Student: The target is hypoxanthine phosphoribosyltransferase from bacteria, possibly one domain of it.
Target sequence: MEILFTQEAIQARVAELGREINQAYRSQDLTVVGILNGCFMFMGDLCKQFDASIQVDFARLSSYGNSDCPDEVKLLNDLRLDIRDRHVLIVDDILDTGQSLSKYREHLLTMGPRSVKLCTMIDKTARRQSAIEPDFYGFRIDDGFIVGYGLDFAERYRTLPAIYVLDPSETRAA
Starting nanobody, numbered sequentially along the chain: QVQLQESGGGLVQAGGSLRLSCAASGSVSSINQMGWYRQAPGKQREFVAISFDEIQVYAGSVKGRFTISRDNAKNTVYLQMNSLEPEDTAVYYCNVGIRGRLYWGQGTQVTVSA

Folding the sequences together gives this model.
């Protein structure tokens, strides 16, 4: 696998991005909702830049909606915190097709928040199937099979501190 | 095929300036990022700067002293290096990202004397 973004590049960008987000929500009630498991490294580093008064919650979304119940995003857990009249920032590792995150954003909007915006570490544009765009993004790439910093392949590579381009042949026996 | 040609390296005294450039040629449609990395003797290659979209990101050690810029018409990336320090001594490599793959230059030596 070939390195795409080093740990230092990631940390420099996350610090800048966190300051941008903090400035955008200055003096406002913000709840950050991380999409597990992929968000965990990015969300942790990003939130260090925020005001100590922010609230943090998490969501898990089911991928099984594609096979058993088309066009449905299944929530594996409810939010624990009330988001009524709060600004909400969804944080995920990547925006790829945009299908699940677009539906999840629509779901959150039914719960009475003041706003819902999206932040992803990676904005990968080649396979976008929705009009959704991230309101904030770490890096933007066209395409690529990427792993690390929360991004996995078959639950592997998720904990690598850098982001790599993975050749699919490298994950198979020769 | 993608070819990268770096230039502008050399010897400079501390406090001085250099401008590196790197031109990409060949199959270079859809460049989505261009950047600079450096490697000092006996150390791992480290991030210096990256440009993608309208965004520039810098390593903390060079922020405020170095400026990355692009000429998209020429598929060329530049690194303006000001207030150089001996710790900036390294081989500087450019890279470009095309369709999920990174291409690297051969490197140009920058040496900063005290």
């Amino acid at each position: 696998m070939e390195i795409l973004f080093t740990q230092e590049a990631i940390q420099a960008r996350v610090a800048e991005l966190g300051r941008e987000i903090n400035q955008a929500y200055r003096s406002q009630d913000l709840t950050v909702v991380g999409i597990l498991n992929g968000c965990f490294m990015f969300m942790g580093d990003l939130c260090k830049q925020f005001d100590a008064s922010i609230q943090v919650d998490f969501a898990r979304l089911s991928s099984y909606g594609n096979s058993d119940c088309p066009d449905e995003v299944k929530l594996l857990n409810d939010l624990r915190l009330d988001i009524r009249d709060r600004h909400v920032l969804i944080v995920d590792d990547i925006l790829d097709t945009g299908q699940s995150l677009s539906k999840y954003r629509e779901h959150l909007l039914t719960m009475g928040p003041r706003s819902v915006k999206l932040c992803t570490m990676i904005d990968k544009t080649a396979r976008r199937q929705s009009a959704i765009e991230p309101d904030f993004y770490g890096f933007r790439i066209d395409d690529g099979f990427i792993v690390g910093y929360g991004l996995d392949f078959a639950e592997r590579y998720r904990t690598l501190p850098a982001i790599y381009v993975l050749d699919p042949s490298e994950t198979r026996a020769a | 095929q993608v070819q990268l040609q770096e230039s502008g390296g050399g010897l400079v005294q501390a406090g001085g300036s250099l401008r590196l450039s790197c031109a990409a040629s060949g199959s270079v449609s859809s460049i989505n990022q261009m950047g600079w990395y450096r490697q000092a003797p006996g150390k791992q290659r480290e991030f210096v700067a990256i440009s993608f979209d309208e965004i520039q990101v810098y390593a903390g050690s060079v922020k405020g002293r170095f400026t990355i810029s692009r000429d998209n018409a020429k598929n060329t990336v530049y690194l303006q290096m000001n207030s150089l320090e001996p710790e900036d001594t390294a081989v500087y490599y450019c890279n470009v990202g095309i369709r999920g793959r990174l291409y690297w230059g051969q490197g140009t030596q920058v040496t900063v004397s005290a």
Nothing here comes from a lab: the structures are computed, and each effect is called from how a structure prediction model rates the interface.

Student: Step 1 is N32R/L102H. In CDR1, N32 grazes the target's I141 and D142; in CDR3, L102 packs against its L4. Should the pair go into the affinity-maturation round?

Tutor: No; it is predicted to undermine binding badly, so the start remains the incumbent. The model can't settle on a placement for this variant, so there are no new contacts to read. Charge doesn't explain it, since an arginine near D142 should be welcome.

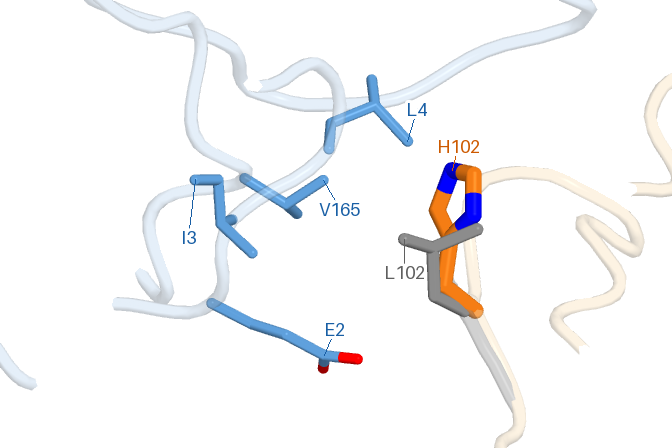
L102H laid onto the earlier pose, near target residues E2, I3, L4 and V165; old side chain gray, new one orange, target blue. Only one of the repeated predictions is pictured each time, with dashes for its possible hydrogen bonds; the text counts only contacts that most of the models share.

Student: Step 2 is I55L/V57L, both in CDR2. I55 packs on the target's R13 and Y137, V57 on its A12 and R13. How does the variant compare with the incumbent in affinity?

Tutor: It falls far short in the predictions, and the incumbent stays. No reliable pose emerges. Leucine is as greasy as what it replaces, so lost hydrophobicity isn't the reason; side-chain shape may be, though the contacts can't show it.

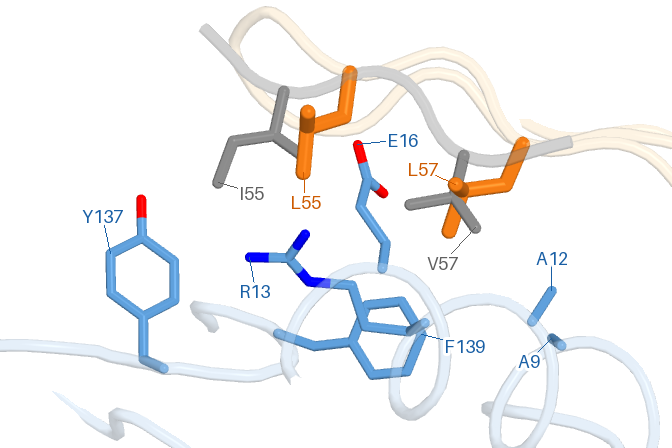
I55L and V57L beside target residues A9, A12, R13, E16, Y137 and F139.

Student: Step 3 keeps I55L but pairs it with Q56R. Q56, also in CDR2, only brushes the target's E16. Does this reduce how well the binder holds on?

Tutor: Yes, the predicted hold is greatly reduced, and the incumbent stands. Again the binder has no dependable placement. An arginine near E16 ought to suit the charge there, so the contacts leave this loss unexplained. I55L is common to both failures, but never tested alone.

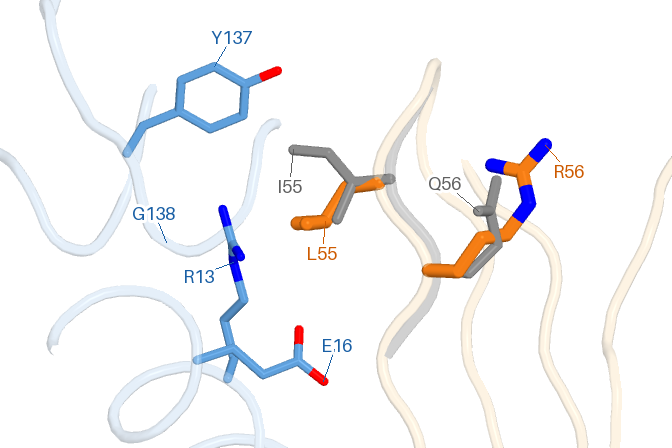
I55L and Q56R laid onto the earlier pose, near target residues R13, E16, Y137 and G138.

Student: Step 4 is Q33L/D53N. Q33 in CDR1 packs on the target's F5. D53 in CDR2 hydrogen-bonds to its Y137 and forms a salt bridge with its R140. Is the result a stronger partner than the incumbent?

Tutor: No, a much weaker one by prediction, so the incumbent is unchanged. The model finds no pose it trusts. A likely contributor is D53N: asparagine has no negative charge with which to answer R140. Q33L may matter too.

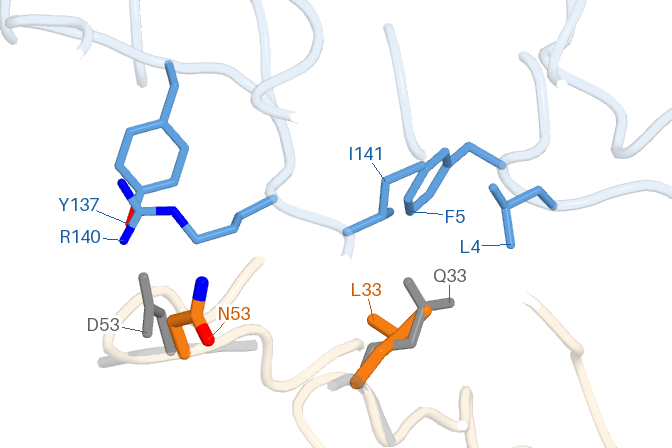
Q33L and D53N laid onto the earlier pose, near target residues L4, F5, Y137, R140 and I141.

Student: Step 5 is Y58K/L102W. Y58 in CDR2 lightly touches the target's A12 and E16, and L102 packs on its L4. Would you expect this to loosen the hold?

Tutor: Yes, it is predicted to loosen it severely, and the incumbent stays. No clear pose is left to inspect. Tryptophan's extra bulk at 102 may fit poorly, but that is only a guess, and the two mutations can't be separated.

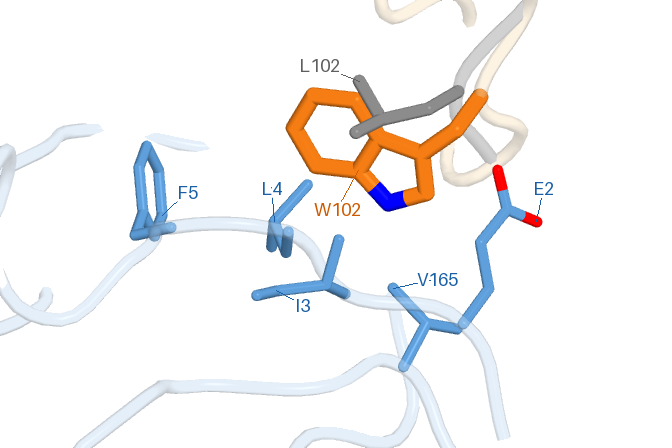
L102W laid onto the earlier pose, near target residues E2, I3, L4, F5 and V165.

Student: Step 6 returns to CDR2 with I55Y/V57I. I55 packs on the target's R13 and Y137, V57 on its A12 and R13. Would binding suffer?

Tutor: No, binding is predicted to improve plainly, and this variant becomes the incumbent. Y55 and I57 keep the same target neighbours, while I50 loses its packing on F5. Probably the larger side chains, one of them aromatic, fill the same surface better. The credit belongs to the pair.

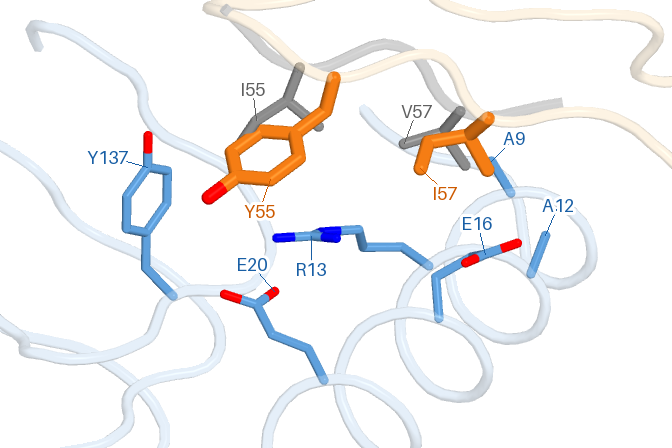
I55Y and V57I beside target residues A9, A12, R13, E16, E20 and Y137.

Student: Step 7 is I57P/L102M. I57 now packs on the target's A12 and R13, and L102 still packs on L4. Should it go into the affinity-maturation round?

Tutor: No; it is expected to undermine binding heavily, and the step 6 design remains the incumbent. The pose is lost. Proline is smaller than isoleucine and stiffens the chain, which may disturb CDR2, though L102M came along with it.

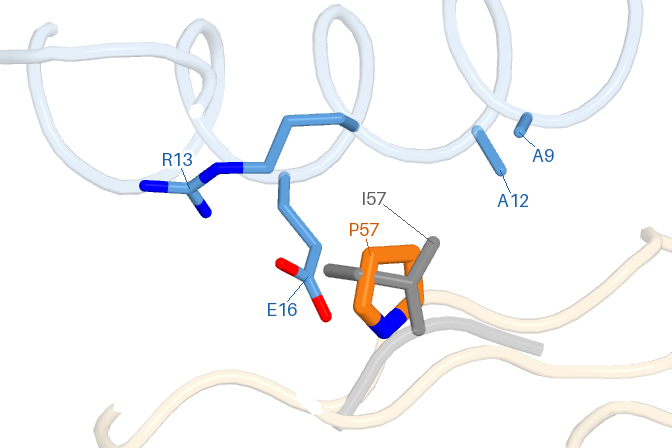
I57P beside target residues A9, A12, R13 and E16.

Student: Step 8 is I50V/R99N. I50 in CDR2 grazes the target's A9; R99 in CDR3 sits lightly against its D142 and D143. How does its affinity compare with the incumbent's?

Tutor: It is predicted to fall far short, so the incumbent holds. There is no trustworthy pose. R99N removes a positive charge beside two aspartates, a plausible cause; I50V trims only a little bulk.

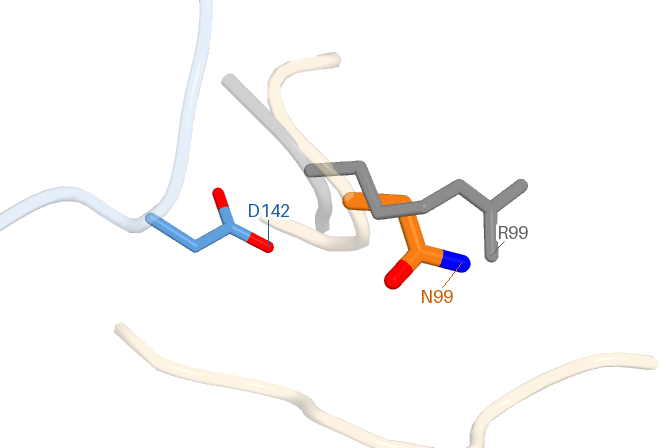
R99N laid onto the earlier pose, near target residue D142.

Student: Step 9 is E54I/A59K, both in CDR2. E54 barely meets the target's Y137, and A59 barely meets its E8. Does this reduce the hold?

Tutor: Yes, the predicted hold is plainly reduced, and the incumbent stays. This time there is a pose to read. K59 packs on E8 and forms a salt bridge with it, yet I54 has no steady contact and I57 loses its packing on A12. The new salt bridge evidently doesn't make up for the rest.

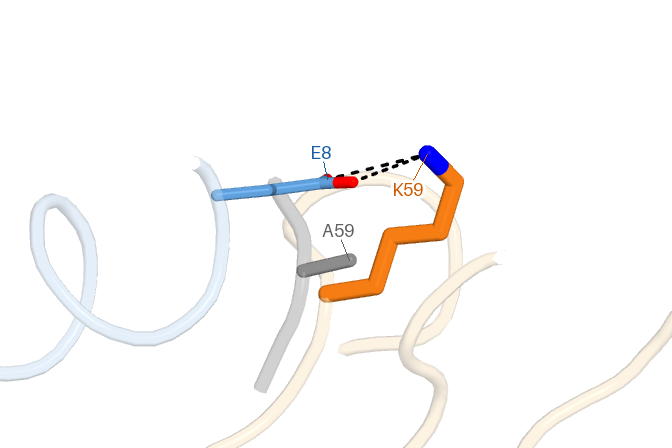
A59K beside target residue E8.

Student: Step 10 is F52L/Y55V. In CDR2, F52 packs on the target's R13, G138 and F139, while Y55 packs on R13 and Y137. Does that give the target a stronger partner?

Tutor: No, a far weaker one in the predictions; the incumbent stands. No pose survives with confidence. Both mutations replace an aromatic ring with a smaller side chain, so lost contact surface is the likely reason.

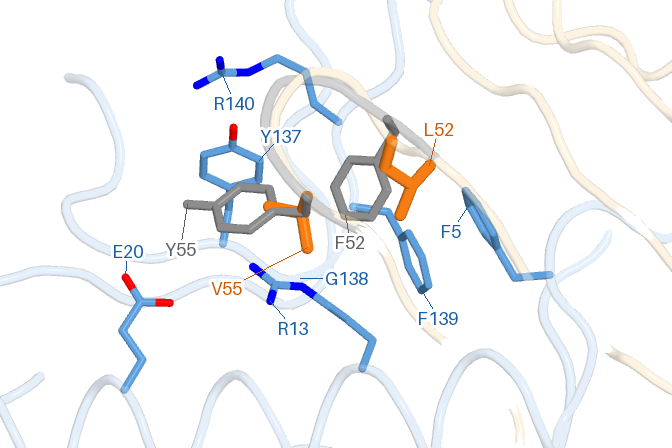
F52L and Y55V laid onto the earlier pose, near target residues F5, R13, E20, Y137, G138, F139 and R140.

Student: Step 11 is A59Q/R99Q. A59 skims the target's E8, and R99 skims its D142 and D143. Would you expect a looser hold?

Tutor: Yes, much looser by prediction, and the incumbent is kept. The placement is uncertain once more. As with R99N, the positive charge facing the aspartates is gone, which may be the cause, although A59Q changed as well.

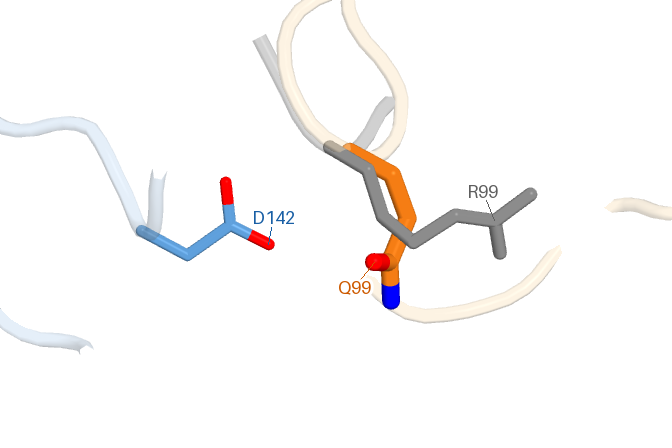
R99Q laid onto the earlier pose, near target residue D142.

Student: Step 12 is F52W/I57R. F52 packs on the target's R13, G138 and F139; I57 packs on A12 and R13. Would binding suffer?

Tutor: Yes, binding is predicted to suffer greatly, so the incumbent stays. The model commits to no pose. I57R would bring a positive charge towards the target's own R13, a likely source of repulsion. F52W's share is unknown.

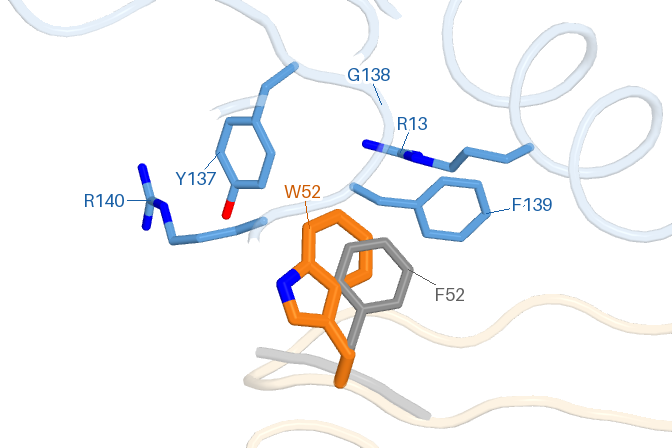
F52W laid onto the earlier pose, near target residues R13, Y137, G138, F139 and R140.

Student: Step 13 is I50V/Y58N, with I50 grazing the target's A9 and Y58 grazing its A12. Does it belong in the affinity-maturation round?

Tutor: No; it is predicted to undermine binding strongly, and the incumbent is unchanged. No firm pose appears. Such light contacts don't explain so large a loss.

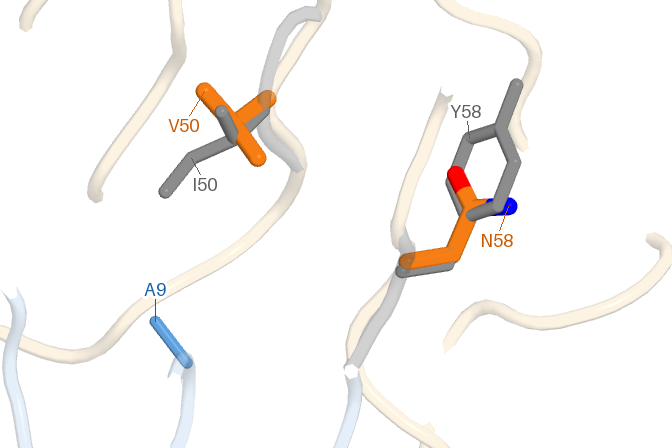
I50V and Y58N laid onto the earlier pose, near target residue A9.

Student: Step 14 is G97Q/L102N, both in CDR3. G97 has no steady target contact, and L102 packs on the target's L4. How does the affinity compare?

Tutor: It is predicted to outperform the incumbent by a wide margin, and it takes that place. Q97's side chain hydrogen-bonds to the backbone of L4 and packs on L4 and F5. N102 hydrogen-bonds to E2 through its own backbone and to the backbone of I3 through its side chain. Q33 and Y37 lose their packing on F5 and T6. The new polar contacts with the target's edge likely outweigh that, but the pair shares the credit.

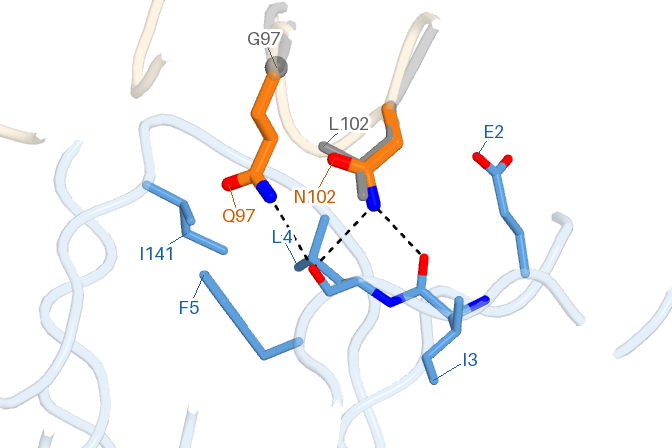
G97Q and L102N beside target residues E2, I3, L4, F5 and I141.

Student: Step 15 is I50P/G100L. I50 grazes the target's A9; G100 in CDR3 lightly touches L4, D143 and V165. Does this reduce the hold?

Tutor: Yes, very much so in the predictions, and the step 14 design remains the incumbent. The pose dissolves. Leucine may be too bulky where glycine sat so close to the target, and proline may stiffen CDR2; the pair can't say which matters.

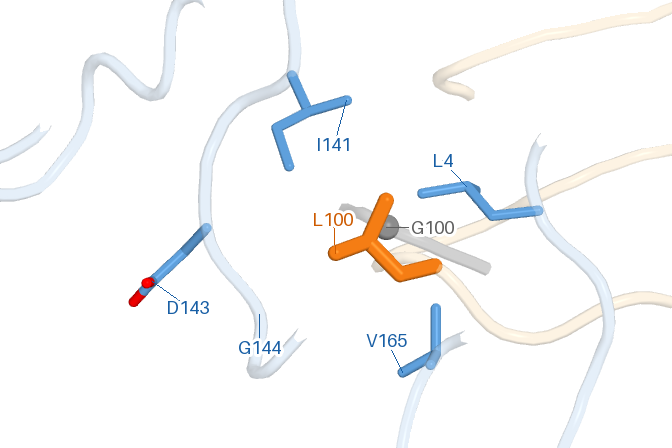
G100L beside target residues L4, I141, D143, G144 and V165.

Student: Step 16 is Q97D/R99L. Q97 hydrogen-bonds to the backbone of the target's L4 and packs on L4 and F5; R99 sits near D142 and D143. Is this a stronger partner?

Tutor: No, a far weaker one by prediction, so the incumbent stays. No pose can be relied on. R99L is the third loss of positive charge at this position to fare badly, which fits a role for charge beside the aspartates, though Q97D may contribute.

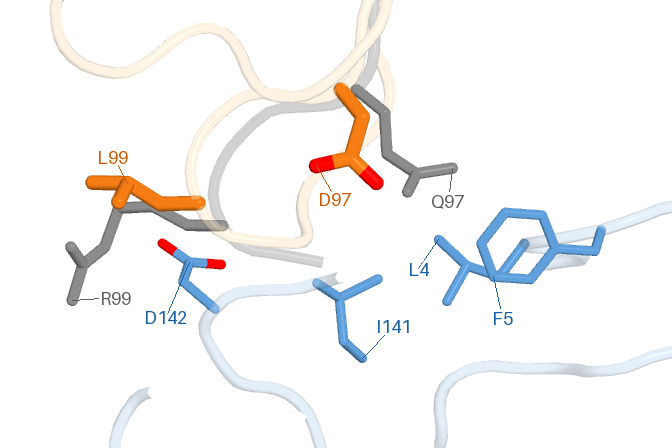
Q97D and R99L laid onto the earlier pose, near target residues L4, F5, I141 and D142.

Student: Step 17 is N32D/G100A. N32 packs on the target's I141, and G100 lightly touches L4, D143 and V165. Would you expect it to loosen the hold?

Tutor: No, it is predicted to tighten it plainly, and this becomes the incumbent. D32 still packs on I141 and now hydrogen-bonds to the backbone of D142. A100 packs on L4 and V165, with a backbone-to-backbone hydrogen bond to D143. Q33 regains F5 and bonds to the backbone of R140, while R101 loses a salt bridge with E2. Alanine probably adds contact without much bulk; the pair shares the credit.

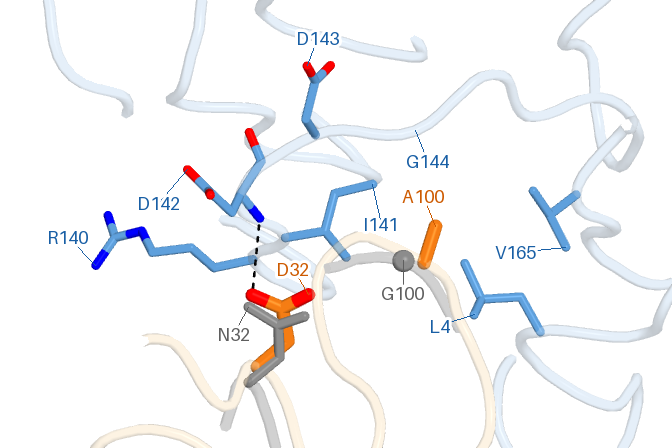
N32D and G100A beside target residues L4, R140, I141, D142, D143, G144 and V165.

Student: Step 18 is Y55L/N102D. Y55 packs on the target's R13 and Y137. N102 packs on and hydrogen-bonds to E2, and bonds to the backbone of I3. Would binding suffer?

Tutor: Yes, binding is predicted to suffer badly, and the incumbent stays. The model has no pose to stand behind. N102D would set a negative charge beside E2, and Y55L gives up an aromatic ring; either could be responsible.

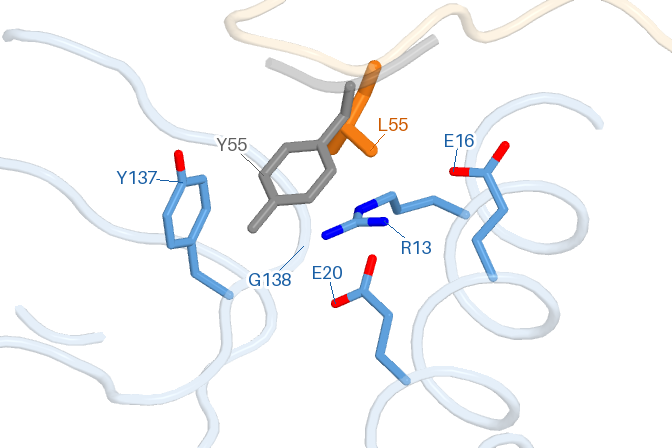
Y55L beside target residues R13, E16, E20, Y137 and G138.

Student: Which design finishes as the best?

Tutor: The step 17 design, predicted to be far better than the start. It carries N32D, I55Y, V57I, G97Q, G100A and L102N.
Final sequence: QVQLQESGGGLVQAGGSLRLSCAASGSVSSIDQMGWYRQAPGKQREFVAISFDEYQIYAGSVKGRFTISRDNAKNTVYLQMNSLEPEDTAVYYCNVQIRARNYWGQGTQVTVSA

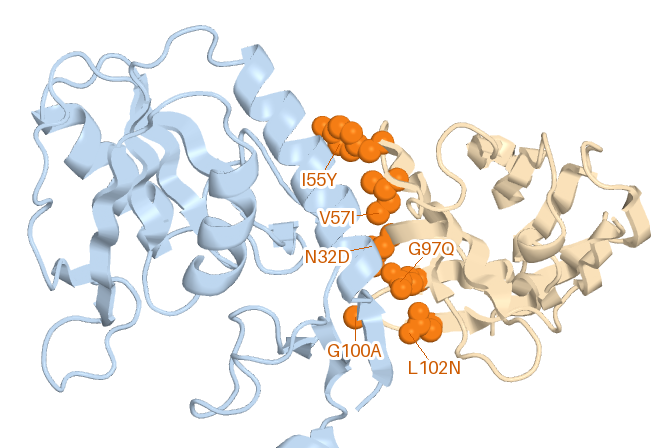
The whole final complex, target pale blue and binder pale orange, with the side chains that differ from the start as orange spheres.

Student: So what does this target want from a binder?

Tutor: The predictions favor a CDR2 that covers the target's helix and nearby strand: aromatic F52 and Y55, greasy, branched I57, and a negative D53 to pair with R140. Leucine at 55 fails with every partner tried, and at 57 leucine, proline and arginine all fail, though always within pairs.

In CDR3, they favor polar, uncharged Q97 and N102 along E2, I3 and L4, a positive R99 facing D142, and a small residue at 100. Aspartate at 97 or 102 is best avoided, as is leucine at 100. In CDR1, D32 and Q33 suit the backbone of D142 and R140.

The broader caution is that an attractive new charge pair isn't enough: K59 gains its salt bridge with E8, and the design still ranks lower. Since every step changes two residues, each of these preferences is a lead to test singly.